User: What surface of the target does this nanobody cover? The target is a DUF952 domain-containing protein from Paracholeplasma.

Target sequence: MIIVNMPMALIDEQPLGISLLENNPFIHASTPELFHRVLPKLIDKTDLAIILIDETKLDSVVKYEDKNNNQLFYPHIYGPINRAAIVSIHPFVVKDGQWIPPERIASDFEF

Starting nanobody: DVQLQASGGGSVQAGGSLRLSCVASQNLSSFFILGWYRQVPGSQRERVALIVRGKTYYAGSVEGRFTISRDNAKNSIYLQMNNLKPEDSAVYYCRATDYDIYWGQGTQVTVSS

Backbone model:
Amino acid sequence: MIIVNMPMALIDEQPLGISLLENNPFIHASTPELFHRVLPKLIDKTDLAIILIDETKLDSVVKYEDKNNNQLFYPHIYGPINRAAIVSIHPFVVKDGQWIPPERIASDFEF
Amino acid sequence: DVQLQASGGGSVQAGGSLRLSCVASQNLSSFFILGWYRQVPGSQRERVALIVRGKTYYAGSVEGRFTISRDNAKNSIYLQMNNLKPEDSAVYYCRATDYDIYWGQGTQVTVSS
């Protein structure tokens, strides 16, 4: 399972995430294990969605890349996200500076 | 580095057809995304058509009229444009993506009514 955050305004795109590929060769993604490292970049943003993806159903190429040379390999999606690969879409909710995971998926994440 | 050379633009009357070509300096199989974009002066460059691992995607304004394709033996990407309209007039740029984005120099398409 991999995770994409994007503006809520984009969740109805056909195909999903196509506008994110205008100025970047890939869509940034994370994993449940690495998501806590991405949170500081997301906390101050408004109107985000969190999208859970079964990468085995993606039509687009996924590459795990270590751009920072720190042995942390993040999934990069080189193309749009086909609807069949989407497990669920949720609002990304922050309260008192803390991410509030959706109740149905909270157990999938590590602190 | 990667070079993309676009050609095939020109002037045509509305309802006409044109075929754009883009030759890459390396094997097309090394790219994850191949595509065509267009730009009218004073506007942002807009997506026209993409190839992603054998799947094609089109802007709504061109779907059914334009066809993107590739010829791996010729390292070439094509855009067949049928039933052209004046609003299709723009500079057309081919694009290829691996870990970076590469652009062609563009080719002008002018459609007169």
């Amino acid at each position: 399972m991999i995770i994409v955050n994007m503006p809520m305004a984009l969740i109805d795109e056909q195909p999903l995430g196509i506008s994110l590929l205008e100025n970047n060769p890939f869509i940034h993604a994370s994993t449940p294990e690495l998501f806590h490292r991405v949170l500081p970049k997301l906390i101050d943003k408004t109107d985000l969605a969190i999208i859970l993806i079964d990468e085995t159903k993606l039509d687009s190429v996924v590459k795990y890349e270590d751009k920072n040379n720190n042995q942390l390999f993040y999934p990069h999606i080189y193309g749009p996200i086909n609807r069949a690969a989407i497990v669920s879409i949720h609002p990304f909710v922050v309260k008192d500076g803390q991410w509030i995971p959706p109740e149905r998926i909270a157990s999938d994440f590590e602190f | 580095d990667v070079q993309l050379q676009a050609s095939g633009g020109g002037s045509v009357q509305a309802g006409g057809s044109l075929r754009l070509s883009c030759v890459a300096s390396q094997n097309l199989s090394s790219f994850f995304i191949l595509g065509w974009y267009r730009q009218v002066p004073g506007s942002q460059r807009e997506r026209v058509a993409l190839i992603v691992r054998g799947k094609t995607y089109y802007a709504g304004s061109v779907e059914g009229r334009f066809t993107i394709s590739r010829d791996n033996a010729k390292n070439s990407i094509y855009l067949q444009m049928n039933n052209l309209k004046p609003e299709d007039s723009a500079v057309y740029y081919c694009r290829a993506t691996d870990y970076d984005i590469y652009w062609g120099q563009g080719t002008q398409v002018t459609v007169s009514s």

Advisor: It covers a patch made mostly of loops, with nonpolar target residues P15, I18, P25, V61, Y78 and P80 alongside acidic E22 and D59. Numbering is sequential along each chain, without an antibody scheme. The structures and every effect on binding are computational calls, based on how a prediction model judges the interface.

User: With the starting nanobody as the reference, what does L50E do?

Advisor: It is expected to reduce affinity. The binder's L50, in CDR2, rests against target I18, and with glutamate the model finds no reliable complex. A charge probably sits poorly against that hydrocarbon side chain.

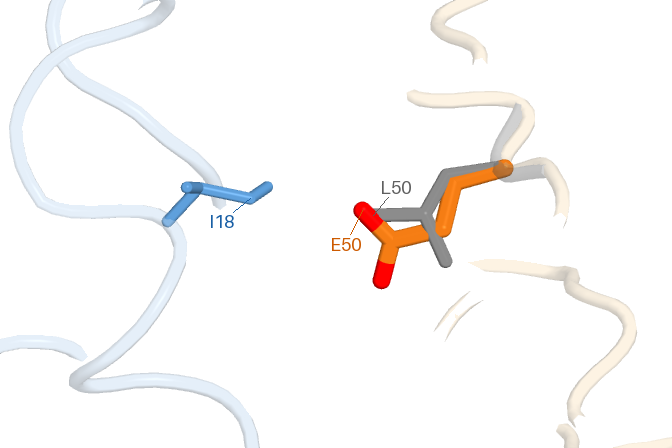
L50E overlaid on the reference pose near I18, with the old side chain gray, the new one orange and target residues blue. Throughout, dashed lines are the polar contacts of just the one model drawn; a bond that most other predictions lack is treated as absent in the text.

User: What about Y57M+R95Y?

Advisor: This mutant ranks lower. In the reference, Y57 in CDR2 lies against target P15 and P80, while R95 in CDR3 hydrogen-bonds to the backbone of target L21 and E22. The mutant's placement is uncertain, and losing either the ring or the arginine's donor groups could be responsible.

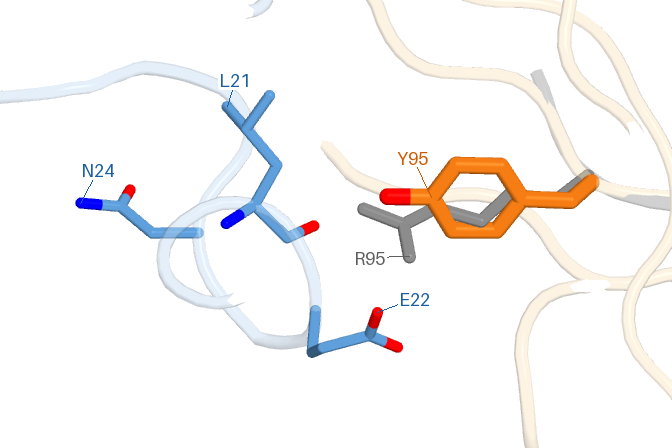
R95Y overlaid on the reference pose beside target L21, E22 and N24.

User: And F32M+I33Y+T97M?

Advisor: By the model, it is less likely to bind. In CDR1, F32 meets target V61, K63 and Y78, and I33 meets target Y78 and G79; T97 in CDR3 touches target P25. No convincing arrangement emerges after all three are reshaped, and their effects cannot be separated.

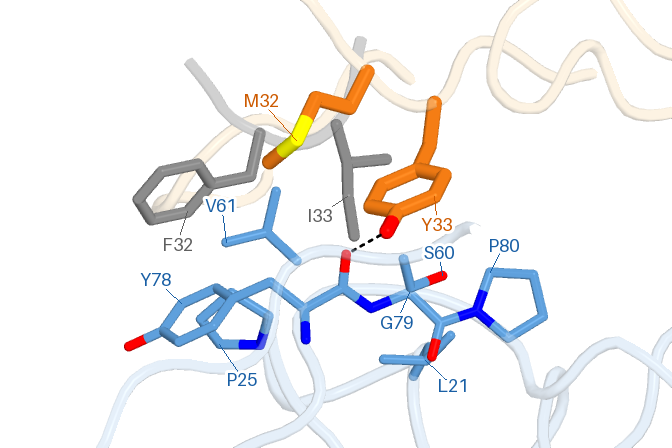
I33Y and F32M with target residues including V61, Y78 and G79.

User: How does F32Q+R95F fare?

Advisor: It is expected to be a weaker binder, with no dependable pose. Glutamine puts a polar amide where a ring met target V61 and Y78, and phenylalanine cannot supply arginine's hydrogen bonds. Either mismatch may matter.

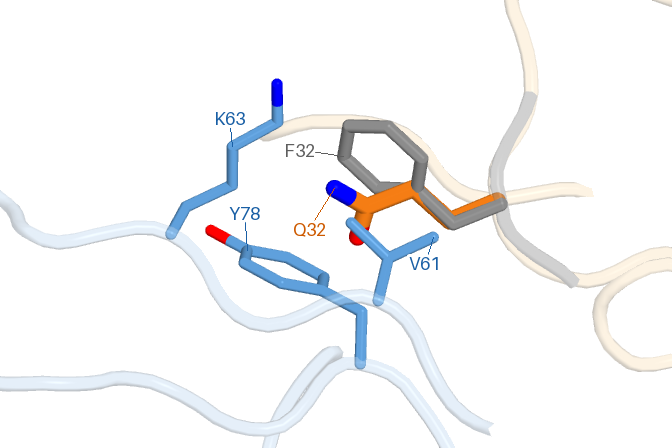
F32Q overlaid on the reference pose near target V61, K63 and Y78.

User: What happens with F32Y+T97L?

Advisor: It ranks lower, and the model cannot settle on a docking. Tyrosine keeps the ring beside target V61 and Y78 but adds a hydroxyl, while leucine adds bulk near target P25. Crowding at either site is possible.

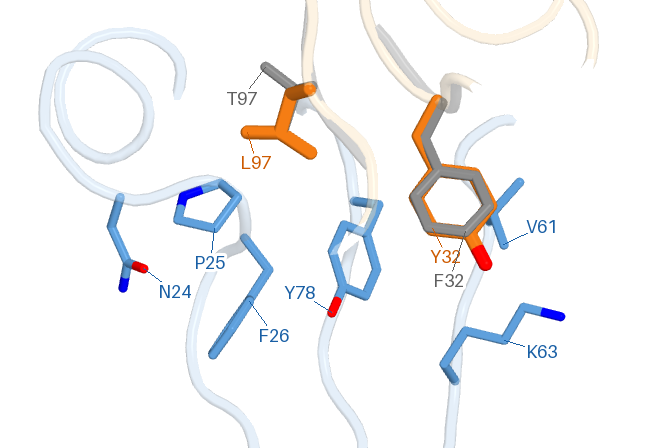
F32Y and T97L overlaid on the reference pose near target P25, V61 and Y78.

User: What does G54R do?

Advisor: It ranks about the same, so the reference stays. Neither glycine nor arginine at this CDR2 position keeps a lasting contact with the target, which may be why the long, charged side chain is tolerated.

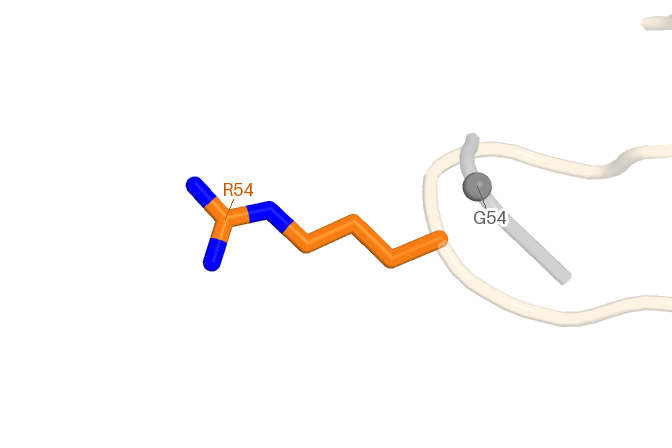
G54R, with no target residue close enough to draw.

User: And Y57W?

Advisor: It is expected to enhance affinity and becomes the reference. Tryptophan stays against target P15 and gives up P80, but hydrogen-bonds to the backbone of target Q14, plausibly through its ring NH.

Elsewhere, the binder's framework Y37 gains a hydrogen bond to target E22, and its R53 shifts from target V61 to lean on D59. Binder I33 and T97 lose their packing with target Y78 and P25, respectively. The benefit may therefore extend beyond the new ring.

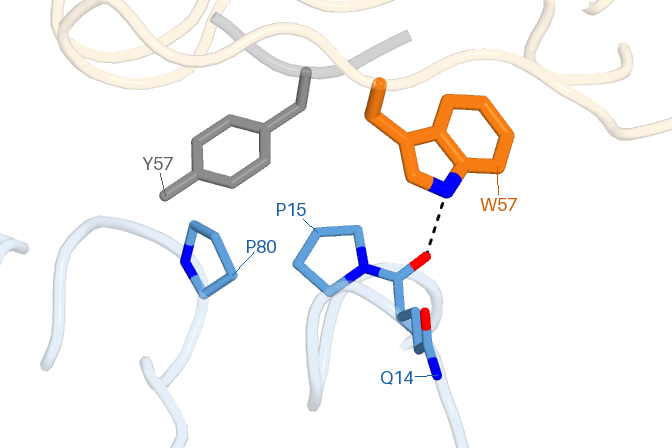
Y57W with target Q14, P15 and P80.

User: What about F32I?

Advisor: This mutant is much less likely to bind, by the model. F32 sits against target V61 and Y78, and with isoleucine no trustworthy complex forms. This single mutation suggests that hydrophobicity alone is insufficient: a shorter, branched side chain apparently cannot replace the flat ring.

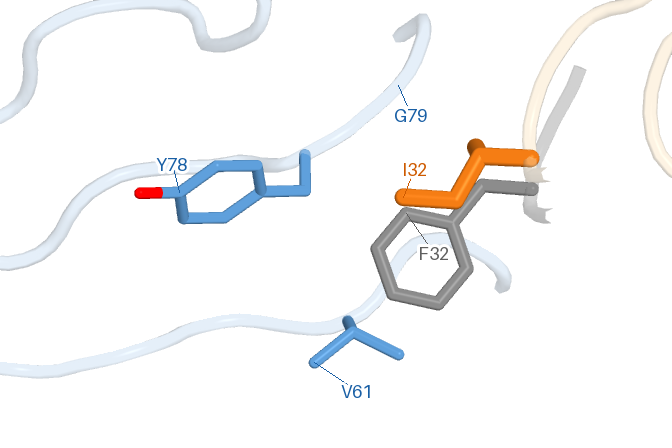
F32I with target V61, Y78 and G79.

User: How does Y99D compare?

Advisor: It is expected to reduce affinity. Y99 in CDR3 lies against target K63 and Y78, whereas aspartate leaves the docking unresolved. Although it could in principle pair with the lysine, the site seems to prefer a broad ring to a small charge.

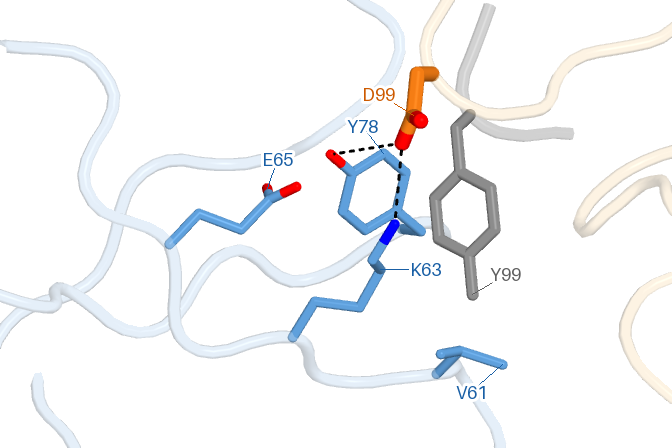
Y99D with target V61, K63, E65 and Y78.

User: And W57Y+D100E?

Advisor: It ranks lower. The restored tyrosine regains target P80 but loses the hydrogen bond to target Q14, and the binder's framework R47 stops packing against target E22. Position 100 in CDR3 only grazes target P25 with either acid. The outcome fits with undoing the tryptophan's gain, though D100E may contribute.

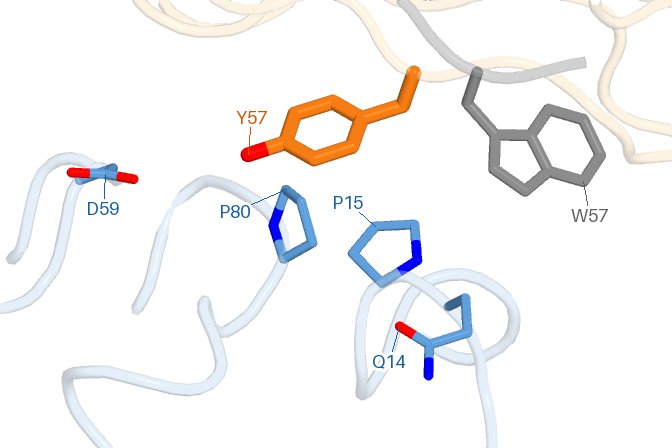
W57Y with target Q14, P15, D59 and P80.

User: What does R95N+D98G+Y99S give?

Advisor: A far weaker binder is expected, and its position on the target is unclear. Asparagine probably cannot reach the target backbone that R95 holds, and serine removes the ring beside target K63 and Y78. D98 only brushes the target, but glycine could loosen CDR3. Any of these may contribute.

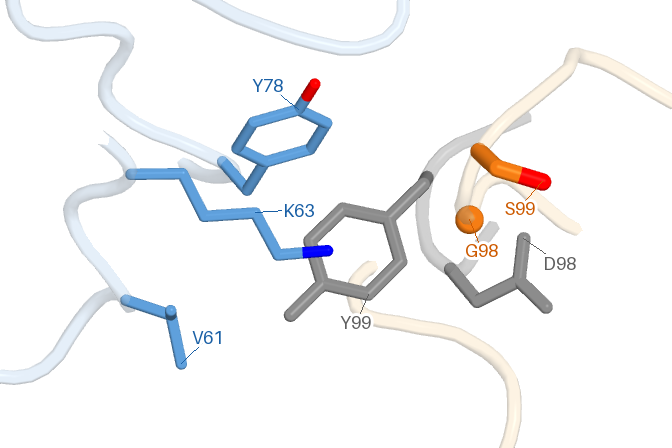
Y99S and D98G with target V61, K63 and Y78.

User: What about L34M+W57Y?

Advisor: It ranks higher and becomes the reference. Y57 rests on target Q14 and P15 without tryptophan's hydrogen bond, binder I33 picks up target P80, and binder R95 now also packs against target E22. Position 34 in CDR1 has no persistent target contact before or after.

With tyrosine restored, this mutant differs from the start only by L34M, which isolates methionine as helpful. It may act indirectly, by adjusting how the binding loops sit.

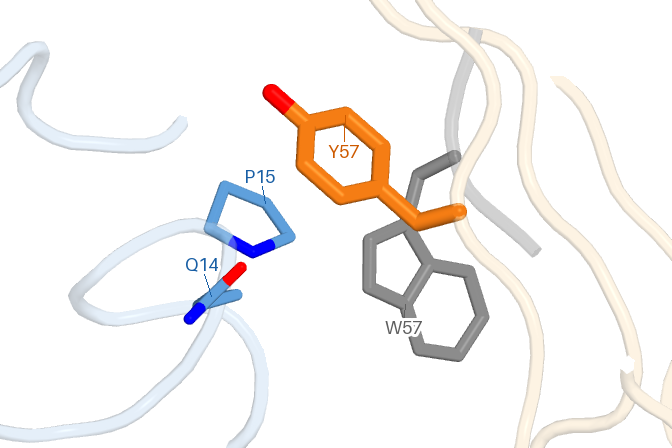
W57Y with target Q14 and P15.

User: How does S29T+F32H+D100N fare?

Advisor: It ranks much lower. Histidine stays against target Y78 and hydrogen-bonds to its backbone, but loses target V61. Position 29 in CDR1 remains out of steady contact, and position 100 still skims target P25. Perhaps the smaller, more polar ring gives up valuable nonpolar packing, though its effect is not isolated.

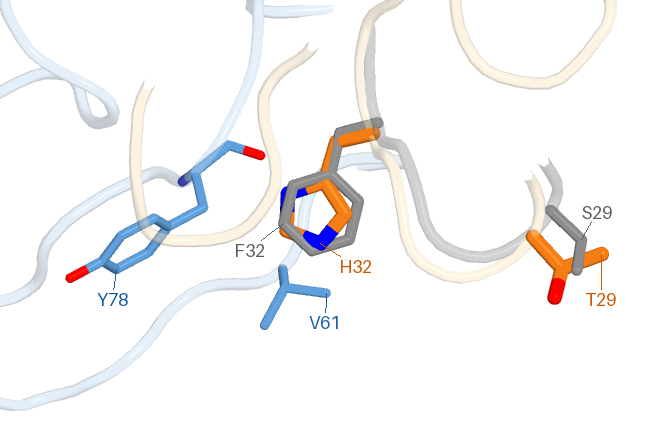
F32H and S29T with target V61 and Y78.

User: And G54E+D100E?

Advisor: It is expected to reduce affinity sharply. Position 54 still has no stable contact, and position 100 hardly meets target P25. Binder Y57 loses target Q14 and binder Y99 loses target V61, yet binder K55 and R95 gain salt bridges to target D59 and E22, respectively. These mixed changes do not explain so large a drop.

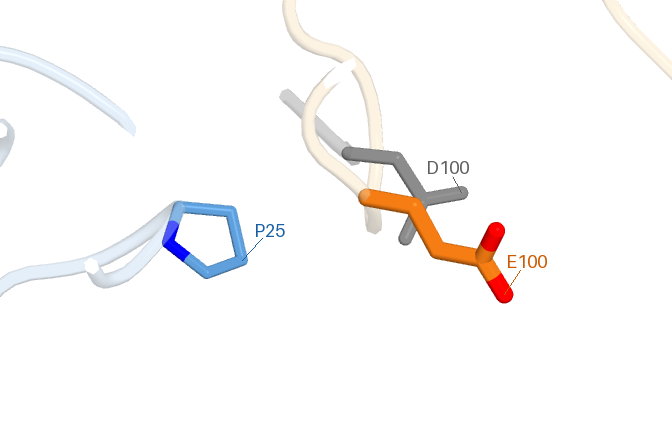
D100E beside target P25.

User: What happens with Y57E+R95F+I101V?

Advisor: By the model, it is far less likely to bind, and no credible pose appears. Glutamate replaces the ring against target Q14 and P15, phenylalanine removes the donors to the backbone of target L21 and E22, and valine shortens the CDR3 side chain lying along target N23, N24 and P25. The cost may be shared.

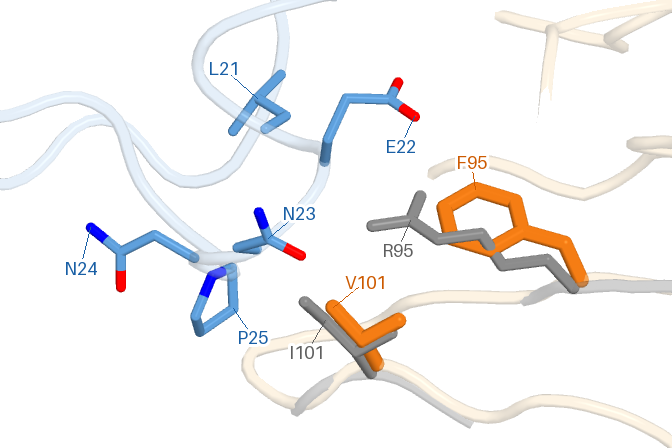
I101V and R95F overlaid on the reference pose beside target L21 through P25.

User: What about I33A+D98G+Y99Q?

Advisor: It ranks far lower, and the nanobody shifts. Position 33 trades target P80 for E22, G98 loses aspartate's faint contacts, and Q99 keeps none of tyrosine's hold on target V61, K63 and Y78. Binder F32 moves from target V61 and Y78 to N23, N24 and P25. The replaced side chains may together help keep the nanobody aligned.

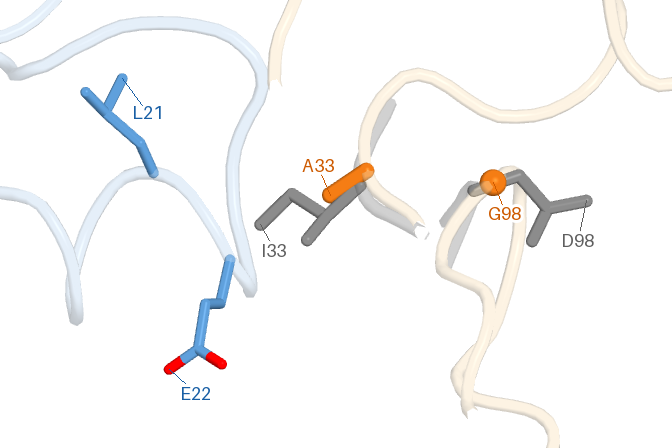
I33A and D98G near target L21 and E22, with the old binder overlaid on the new pose.

User: And L28I+D98N?

Advisor: It is expected to be a much weaker binder, with no secure placement. L28 in CDR1 has no regular target contact, and D98 only brushes target P25 and Y78. Direct contacts offer little explanation, though altered loop shape is possible.

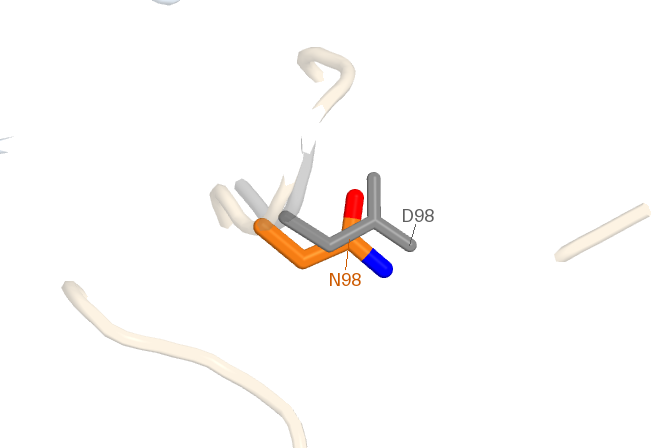
D98N, with no target residue near enough to show.

User: How does T97S+D98N+D100E compare?

Advisor: It is expected to be a stronger binder and becomes the reference. Position 97 makes no steady contact either way, position 98 still grazes target P25 and Y78, and position 100 still skims P25. Binder R95 even loses its packing and backbone hydrogen bond with target E22, though it forms a salt bridge with that residue.

The contacts do not clearly account for the gain. D98N and D100E also occur in lower-ranking mutants, so their effects may depend on context, and T97S is never tested alone.

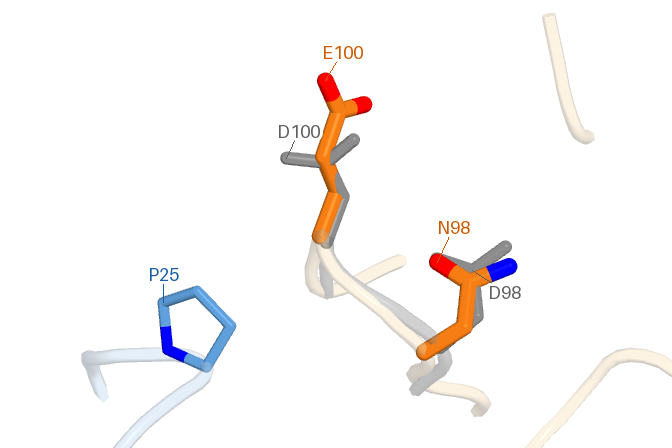
D98N and D100E near target P25.

User: What does L50M+Y57F+Y99V do?

Advisor: It ranks lower, so the reference stays. M50 keeps target I18, and F57 exchanges target Q14 for I18 and P80 while retaining P15. V99 keeps target Y78 but loses V61 and K63, and binder Y37 loses its hydrogen bond to target E22. Valine's shorter reach is a plausible cause, but it is not isolated.

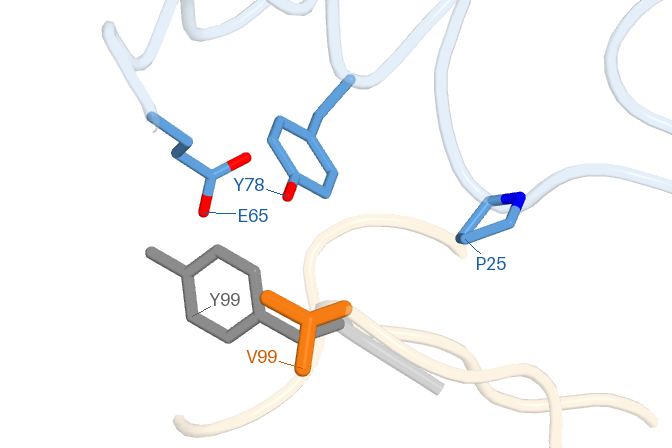
Y99V near target P25, E65 and Y78, with the old binder overlaid on the new pose.

User: Which design is best overall, and what does this target want?

Advisor: The best carries L34M+T97S+D98N+D100E and ranks far higher than the start, with a confidently predicted interface.

Final nanobody: DVQLQASGGGSVQAGGSLRLSCVASQNLSSFFIMGWYRQVPGSQRERVALIVRGKTYYAGSVEGRFTISRDNAKNSIYLQMNNLKPEDSAVYYCRASNYEIYWGQGTQVTVSS

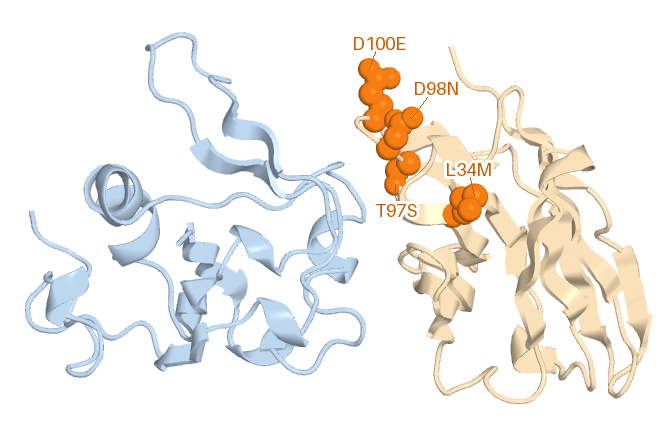
The final complex, with the target pale blue, the binder pale orange and side chains that differ from the start as orange spheres.

The predictions favor aromatic rings at binder F32 and Y99, against target V61 and Y78, and tyrosine or tryptophan at binder position 57, beside target Q14 and P15. They favor nonpolar L50 against target I18, with binder V52 on target P80 and binder I101 along target N23 to P25.

On the polar side, the best model surrounds target E22 with the binder's Y37, R47 and R95. R95 also bonds to the backbone of target L21, and binder R53 to that of target D59. Methionine at binder position 34 and the combined S97, N98 and E100 are favored despite little direct contact.

The clearest things to avoid, by the model, are an acid at binder position 50 or 99 and isoleucine in place of F32. Every mutant replacing F32 or R95 ranks lower, although R95 never changes alone.